# Reshaping a minibinder against a bacterial RusA nuclease

We start with a 93-residue helical minibinder, modelled against a bacterial RusA family crossover junction endodeoxyribonuclease. Its second and third helices form most of the interface, with a small contribution from the first.

The target: MTSAVWDKRTFLRKILDKDDATVALVFEVPGDPKPYSPAKKGPFGWYDPRSPEKETARWYFRVQYSLPPIRKAVAVGFVFEMPIPKSWSKKKRKAAANGEMPHQTKPDIDNLIKLIADCMKGIVLRDDNQIAKLSPEPVKKYSEKPKTTIWVTEL

The starting design: SERERIMREVAELKEEFLDRFFEKVEGNPNMTQKDADALLQDQKNFADETIQKYSGQPESTLRAIQLALNKQAGLPIPFLDDVVDEAERRRRQ

Modelled complex:
Amino acid sequence: MTSAVWDKRTFLRKILDKDDATVALVFEVPGDPKPYSPAKKGPFGWYDPRSPEKETARWYFRVQYSLPPIRKAVAVGFVFEMPIPKSWSKKKRKAAANGEMPHQTKPDIDNLIKLIADCMKGIVLRDDNQIAKLSPEPVKKYSEKPKTTIWVTEL
Amino acid sequence: SERERIMREVAELKEEFLDRFFEKVEGNPNMTQKDADALLQDQKNFADETIQKYSGQPESTLRAIQLALNKQAGLPIPFLDDVVDEAERRRRQ
């Protein structure tokens, strides 16, 4: 189950009828999904190799979320839309774009989740330990328009 | 009810914001990423100001407003390509 998004009219009706307790907030972060990476020692000392990607993701969460961080336990779902290698044939790229090929290379889906969860900390969530459930089921797949989609539902 | 009145007010504010937002997109045929970033900031300011306007309301009402300011309710997520595509979609309607 990769979509918890309702059409606009159904969504607005649920809000008006106070049936909003189970409605997920949906967040989008554009660009190639990037995995968590711990600080590394390079020729110039220690650095965070994902700092620019984290700053970008945090900016998008701040655009999409204007309340204090959620204090309750949450369920969080993820869809990671990964770039299709340009070196692939036109036929293979089309098959990937149509969902006919599972994404089975790096980055690992758990490291993709970890980076995004870290970026939600302090903005959408108080702490990523509030993630009690991964729902809808996380997915990593190919796409011609890479992005990350996140669902957050209070429990 | 008070919640229903507030949600109607938020919907009106959203439509006014969206009109101004897409007027800027349509008025800038050579939009750069810097221009899209400025529109993102406008959207953030609008969302923050709308929440602040109702800051004295119950948490459940504030959550409903936050949901109404989500992409599911028609407030754009401004990637440059998506903003341009959405502007074209609105123009064709």

Binder helix 2 runs along target Trp59 to Leu67. On binder helix 3, Gln66 and Asn70 hydrogen bond to the target backbone, Leu67 rests against target Ile15, Val23 and Leu25, and Asp82 and Asp85 pair with target Lys145.

Every structure and binding effect here comes from a computer model, with nothing measured. Each candidate makes one or two substitutions in the best binder so far, which we call the template.

## A47V

We begin in helix 2 with A47V, which underperforms in silico. Like the alanine, valine only grazes target Ser66. Elsewhere, binder Pro78 gains contact with target Tyr60, but binder Leu40 loses target Tyr60 and Val63, and binder Ile77 loses target Gln64. A β-branched residue may sit awkwardly in the helix and disturb that packing, so alanine stays.

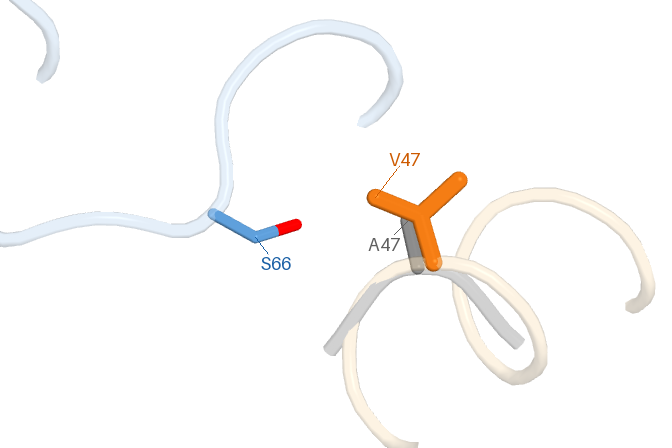
A47V beside target Ser66, with the old side chain in gray, the new one in orange and the target in blue. Here and below, any dashes link polar atoms that lie close in one sampled model; the text goes by what most predictions agree on, which may be fewer bonds.

## Q66L

With Q66L, predicted affinity decreases sharply. The template's glutamine reaches from helix 3 to hydrogen bond with the backbone of target Gln64, Ser66 and Leu67, while lying against target Tyr65 and Leu67. A leucine side chain cannot make those bonds, which is probably why the binder can no longer be placed reliably. We keep glutamine.

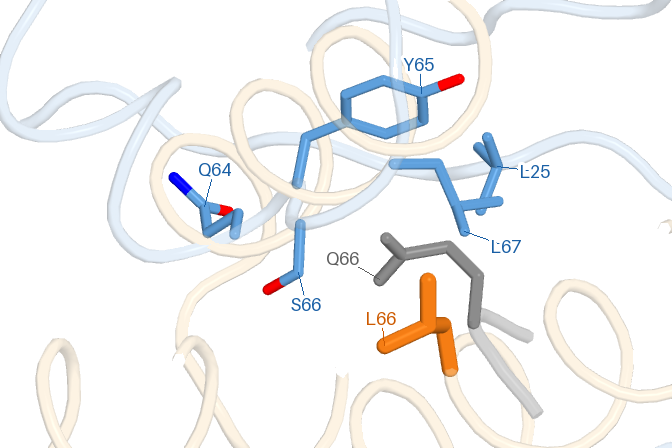
Q66L laid onto the template's pose, with target Leu25 and Gln64 to Leu67.

## I51H/R63H

The pair I51H/R63H is predicted to be damaging. On helix 2, His51 preserves the isoleucine's contacts with target Ser66 and Leu67. On helix 3, the shorter, mostly neutral His63 gives up the arginine's salt bridge to target Glu154. Binder Met7 also loses target Leu16, and binder Asp82 its bridge to target Lys145. We cannot divide the blame, and neither substitution is kept.

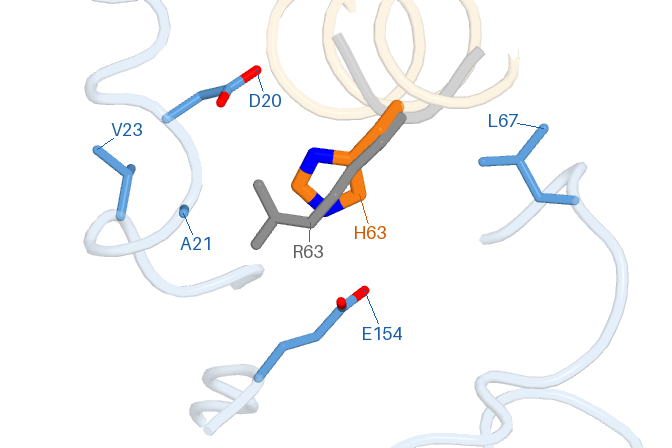
R63H near target Asp20, Leu67 and Glu154.

## K14I/K71R

K14I/K71R outperforms the template in silico. Lys14 on helix 1 has no consistent partner, whereas isoleucine meets the ring of target Trp6. On helix 3, Arg71 trades the lysine's salt bridge with target Glu28 for a hydrogen bond to the backbone of target Ala24 and contact with target Val26. The nonpolar contact, the backbone bond or both may be helping. This candidate becomes the template.

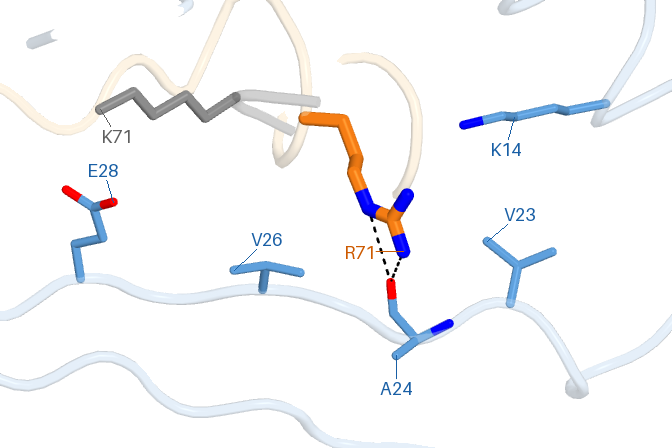
K71R with target Ala24, Val26 and Glu28.

## Q66A/F79W

Q66A/F79W, both in helix 3, underperforms by a wide margin in silico. Alanine removes the amide that bonds to the target backbone, while tryptophan enlarges a ring resting on target Pro30. No dependable binding geometry emerges, and we discard the pair. The earlier leucine result points toward position 66, though the tryptophan may contribute.

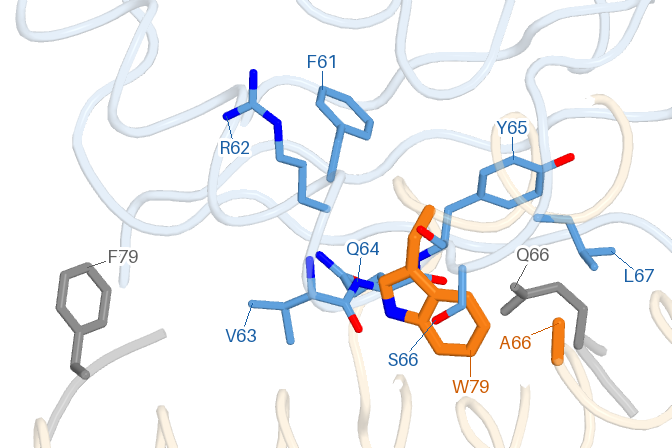
Q66A/F79W laid onto the template's pose, with target Phe61 to Leu67.

## A11D/K44P

For A11D/K44P, predicted affinity falls steeply. In the template, Ala11 on helix 1 brushes target Trp6, and Lys44 on helix 2 lies against target Arg62 and Val63. The candidate has no reliable placement. Proline lacks the backbone hydrogen a helix needs and may distort helix 2, although a new charge near target Trp6 could also cost something. The template stands.

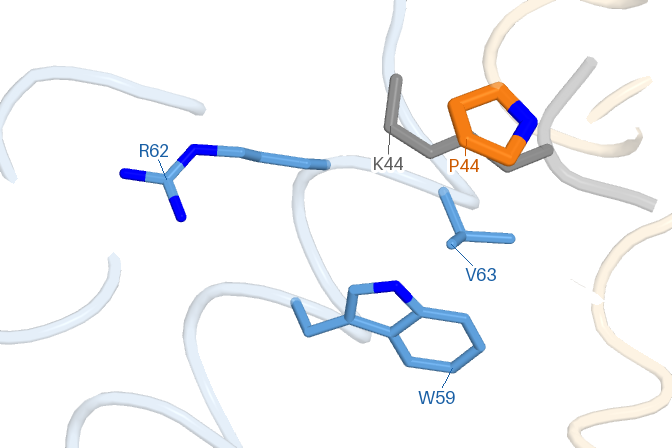
K44P with target Trp59, Arg62 and Val63.

## F22W/Q66L

F22W/Q66L is predicted to be severely damaging. Phe22 on helix 1 has no regular target contact in this template, while Leu66 again removes the glutamine's bonds to the target backbone. The model cannot settle on a bound arrangement. Since Q66L alone does the same, we learn little about the tryptophan and keep neither.

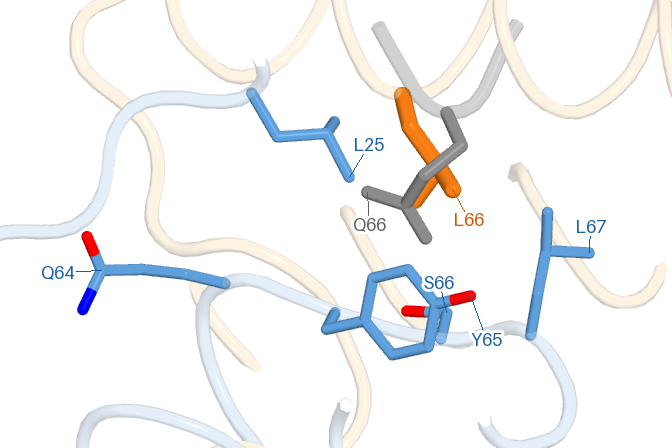
Q66L overlaid on the template's pose, beside target Leu25 and Gln64 to Leu67.

## F79G

F79G leaves predicted affinity essentially unchanged. Glycine removes the helix 3 ring that touches target Pro30 and offers nothing in its place, so that contact seems to contribute little. With no gain, phenylalanine stays.

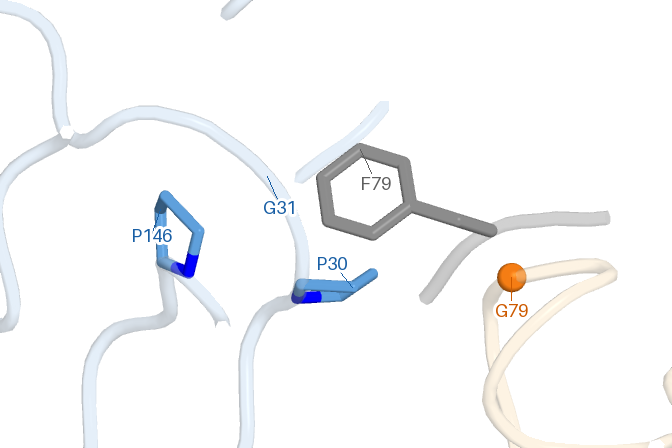
F79G near target Pro30, Gly31 and Pro146.

## E12I/F79H

E12I/F79H is predicted to be tolerated, without benefit. Position 12 on helix 1 only skims target Lys8, whether acidic or nonpolar, and binder His79 takes over the ring contact with target Pro30. Both positions look permissive, and the template is unchanged.

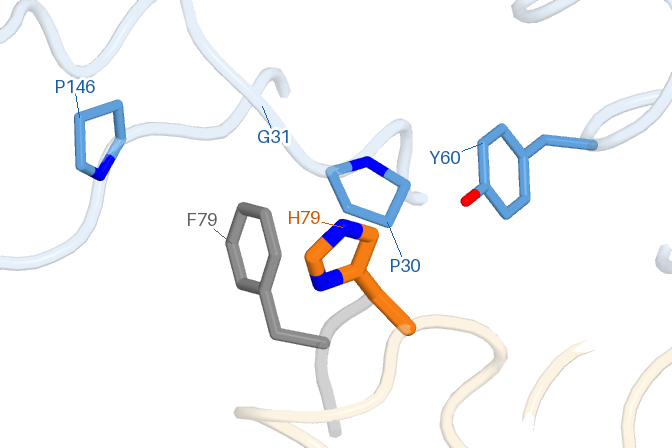
F79H with target Pro30, Gly31, Tyr60 and Pro146.

## R8V/L67Y

Predicted affinity decreases with R8V/L67Y. Either residue at position 8 on helix 1 scarcely reaches target Leu12. On helix 3, Tyr67 retains the leucine's contacts with target Ile15 and Val23 but exchanges target Leu25 for Phe11, and binder Pro78 picks up target Tyr60. This nonpolar patch may prefer leucine to a larger ring bearing a hydroxyl, but the two effects are not separated. We drop both.

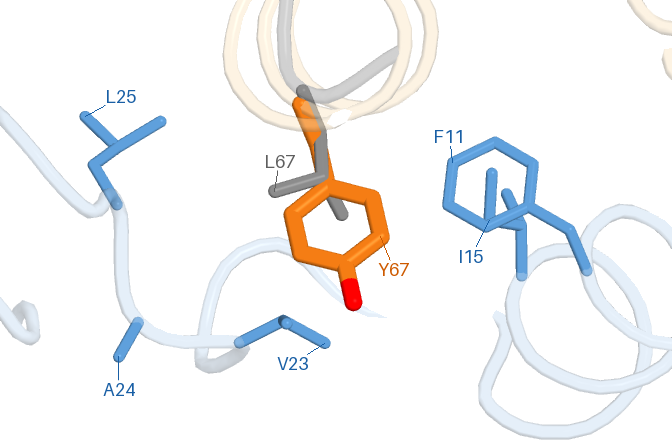
L67Y among target Phe11, Ile15, Val23 and Leu25.

## Q41M/D48L

Q41M/D48L, both on helix 2, heavily underperforms in silico. The template's Gln41 is only marginally in contact with target Trp59, whereas its Asp48 hydrogen bonds to target Ser66. Leucine cannot supply that bond, a plausible but unisolated reason why the candidate finds no convincing placement. Both polar residues stay.

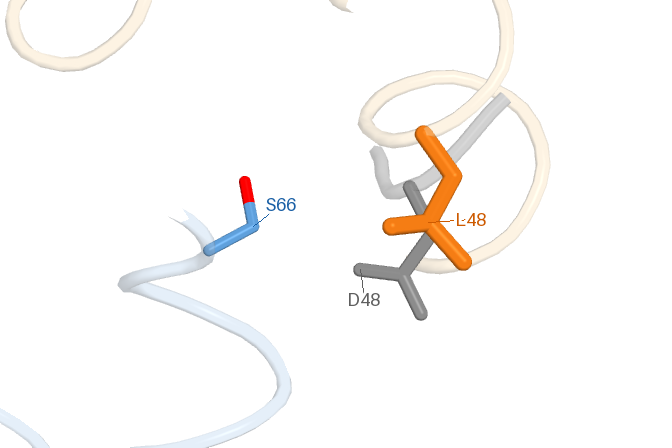
D48L beside target Ser66.

## I14M/D82E

With I14M/D82E, predicted affinity increases. Met14 on helix 1 gives up the isoleucine's packing against target Trp6 and just reaches target Ile15. On helix 3, Glu82 forms a salt bridge with target Lys145, which the template's aspartate only brushes. Glutamate's extra methylene may supply the needed reach, though methionine could share the credit. Both go forward.

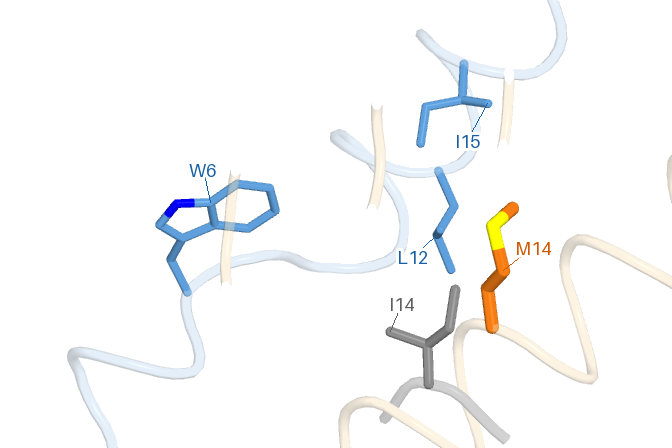
I14M with target Trp6, Leu12 and Ile15.

## E15P/I51L

E15P/I51L is predicted to be strongly damaging. On helix 1, proline replaces the glutamate's salt bridge to target Lys8 with a contact to target Trp6. On helix 2, Leu51 still meets target Ser66 and Leu67. The binder shifts, gaining hydrogen bonds to target Tyr60 and Arg62, but its Gln66 loses the bond to target Gln64 and its Ile77 leaves target Tyr60. Proline is the likelier culprit, through lost charge or helix strain. Neither change is kept.

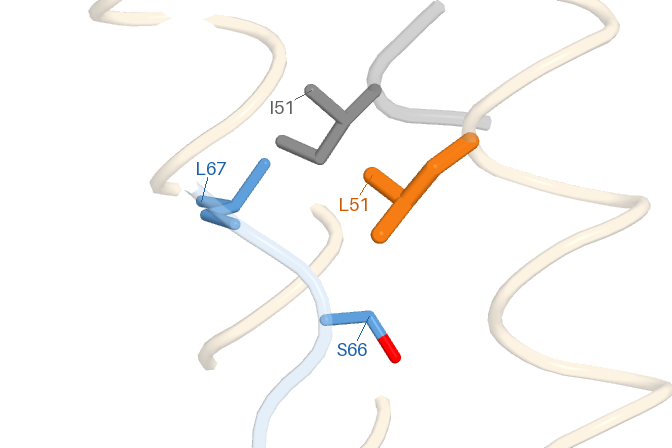
I51L against target Ser66 and Leu67.

## P76L

P76L is predicted to be advantageous. Proline at this helix 3 position has no lasting target contact, while leucine settles against target Phe11. The binder repositions: its Leu18 meets target Leu12, its Gln72 meets target Ile15 and its Gln41 hydrogen bonds to target Trp59, though its Leu40 loses target Tyr60. The gain belongs to this one substitution, perhaps through both nonpolar packing and a less constrained backbone. We have a new template.

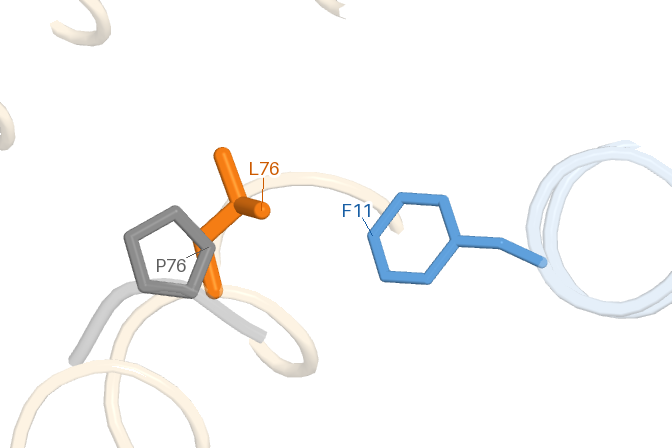
P76L beside target Phe11.

## D85E

D85E performs on a par with the template in silico. Either acid on helix 3 forms the salt bridge to target Lys145, so extra length appears unnecessary here. Binder Arg63 also gains a bridge to target Glu154, without evident benefit. We retain aspartate.

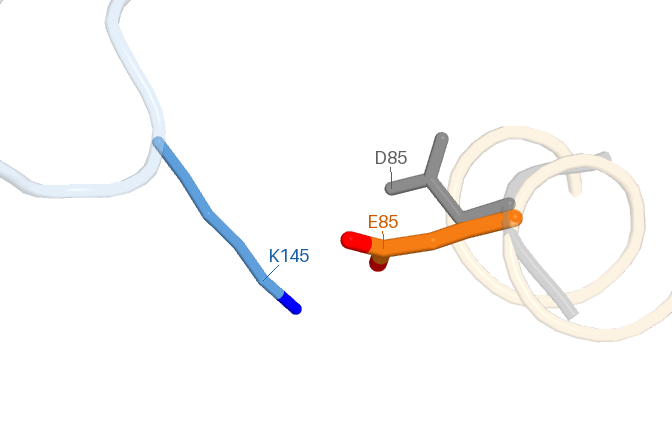
D85E beside target Lys145.

## K44A/Q72L

Predicted affinity holds steady with K44A/Q72L. On helix 2, alanine keeps contact with target Val63 but loses target Arg62, and on helix 3, leucine meets target Ile15 as glutamine does. Binder Leu40 gains target Tyr60 and Val63, while binder Asp81 leaves target Pro30. The long lysine seems dispensable in this pairing, but the template remains.

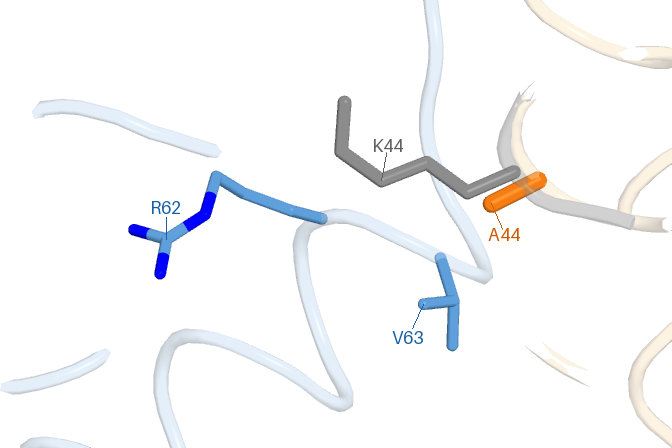
K44A with target Arg62 and Val63.

## F79Y/E86T

F79Y/E86T, both on helix 3, is predicted to be neutral. The template's Phe79 now rests on target Ala4 and Trp6, and its Glu86 hydrogen bonds to target Thr2 and Ser3. Both replacements lose these contacts, while binder Asp19 gains one with target Lys8. Holding the target's N-terminal loop may therefore be worth little. We carry neither forward.

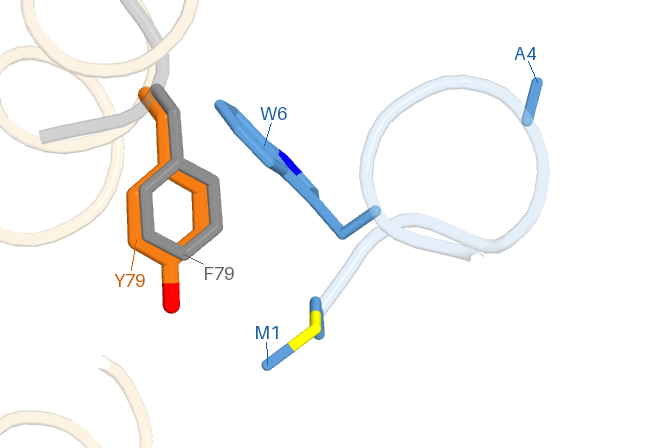
F79Y near target Met1, Ala4 and Trp6.

## K44W/A73L

K44W/A73L brings a large decrease in predicted affinity. Trp44 on helix 2 keeps the lysine's contacts and adds a hydrogen bond to the backbone of target Arg62. Leu73 on helix 3 touches target Gln64, as alanine does, and also target Val63. However, binder Asp48 loses its bond to target Ser66, binder Asn70 its bond to target Gln64, and binder Ile77 its contact with target Tyr60. The added bulk may pry these neighbours away, and we keep the template.

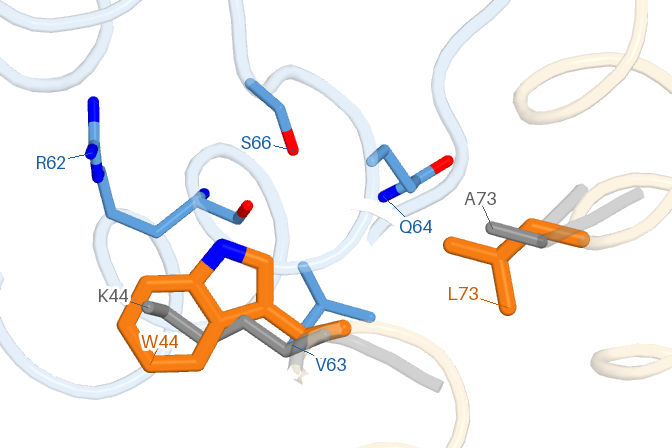
K44W/A73L with target Arg62, Val63, Gln64 and Ser66.

## K14M/K71R/P76L/D82E and what the target wants

The best design is the P76L candidate, which carries K14M/K71R/P76L/D82E. It far outperforms the starting design in silico, and its interface is predicted with confidence.

Its sequence: SERERIMREVAELMEEFLDRFFEKVEGNPNMTQKDADALLQDQKNFADETIQKYSGQPESTLRAIQLALNRQAGLLIPFLDEVVDEAERRRRQ

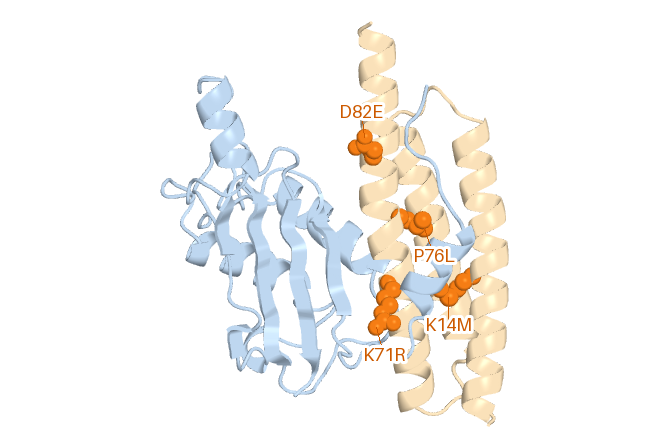
The final complex, with the target in pale blue, the binder in pale orange and side chains that differ from the start as orange spheres.

The predictions favor a polar anchor against target Gln64 to Leu67. Binder Gln66 has the clearest support, and its amide appears necessary for bonding to that backbone. Beside it, binder Asp48 bonds to target Ser66, and binder Asn70 to the backbone of target Val26 and Gln64.

Around the anchor, the favored side chains are nonpolar and moderate in size. The binder sets Ile51 against target Ser66 and Leu67, Leu76 against target Phe11 and Met14 against target Ile15, and it retains its own Leu67. Complementary charges complete the modelled interface: binder Arg71, now paired with target Asp20, binder Glu15 and Asp19 with target Lys8, and binder Glu82 and Asp85 with target Lys145. Binder positions 12, 72, 79, 85 and 86 tolerate the replacements tried.

Above all, the predictions favor keeping binder Gln66, and they also prefer alanine to valine at position 47. With less certainty, because these changes come in pairs, they argue against proline at binder positions 15 and 44, a nonpolar residue at 48, histidines at 51 and 63, tyrosine at 67, and added bulk at 44 and 73 together.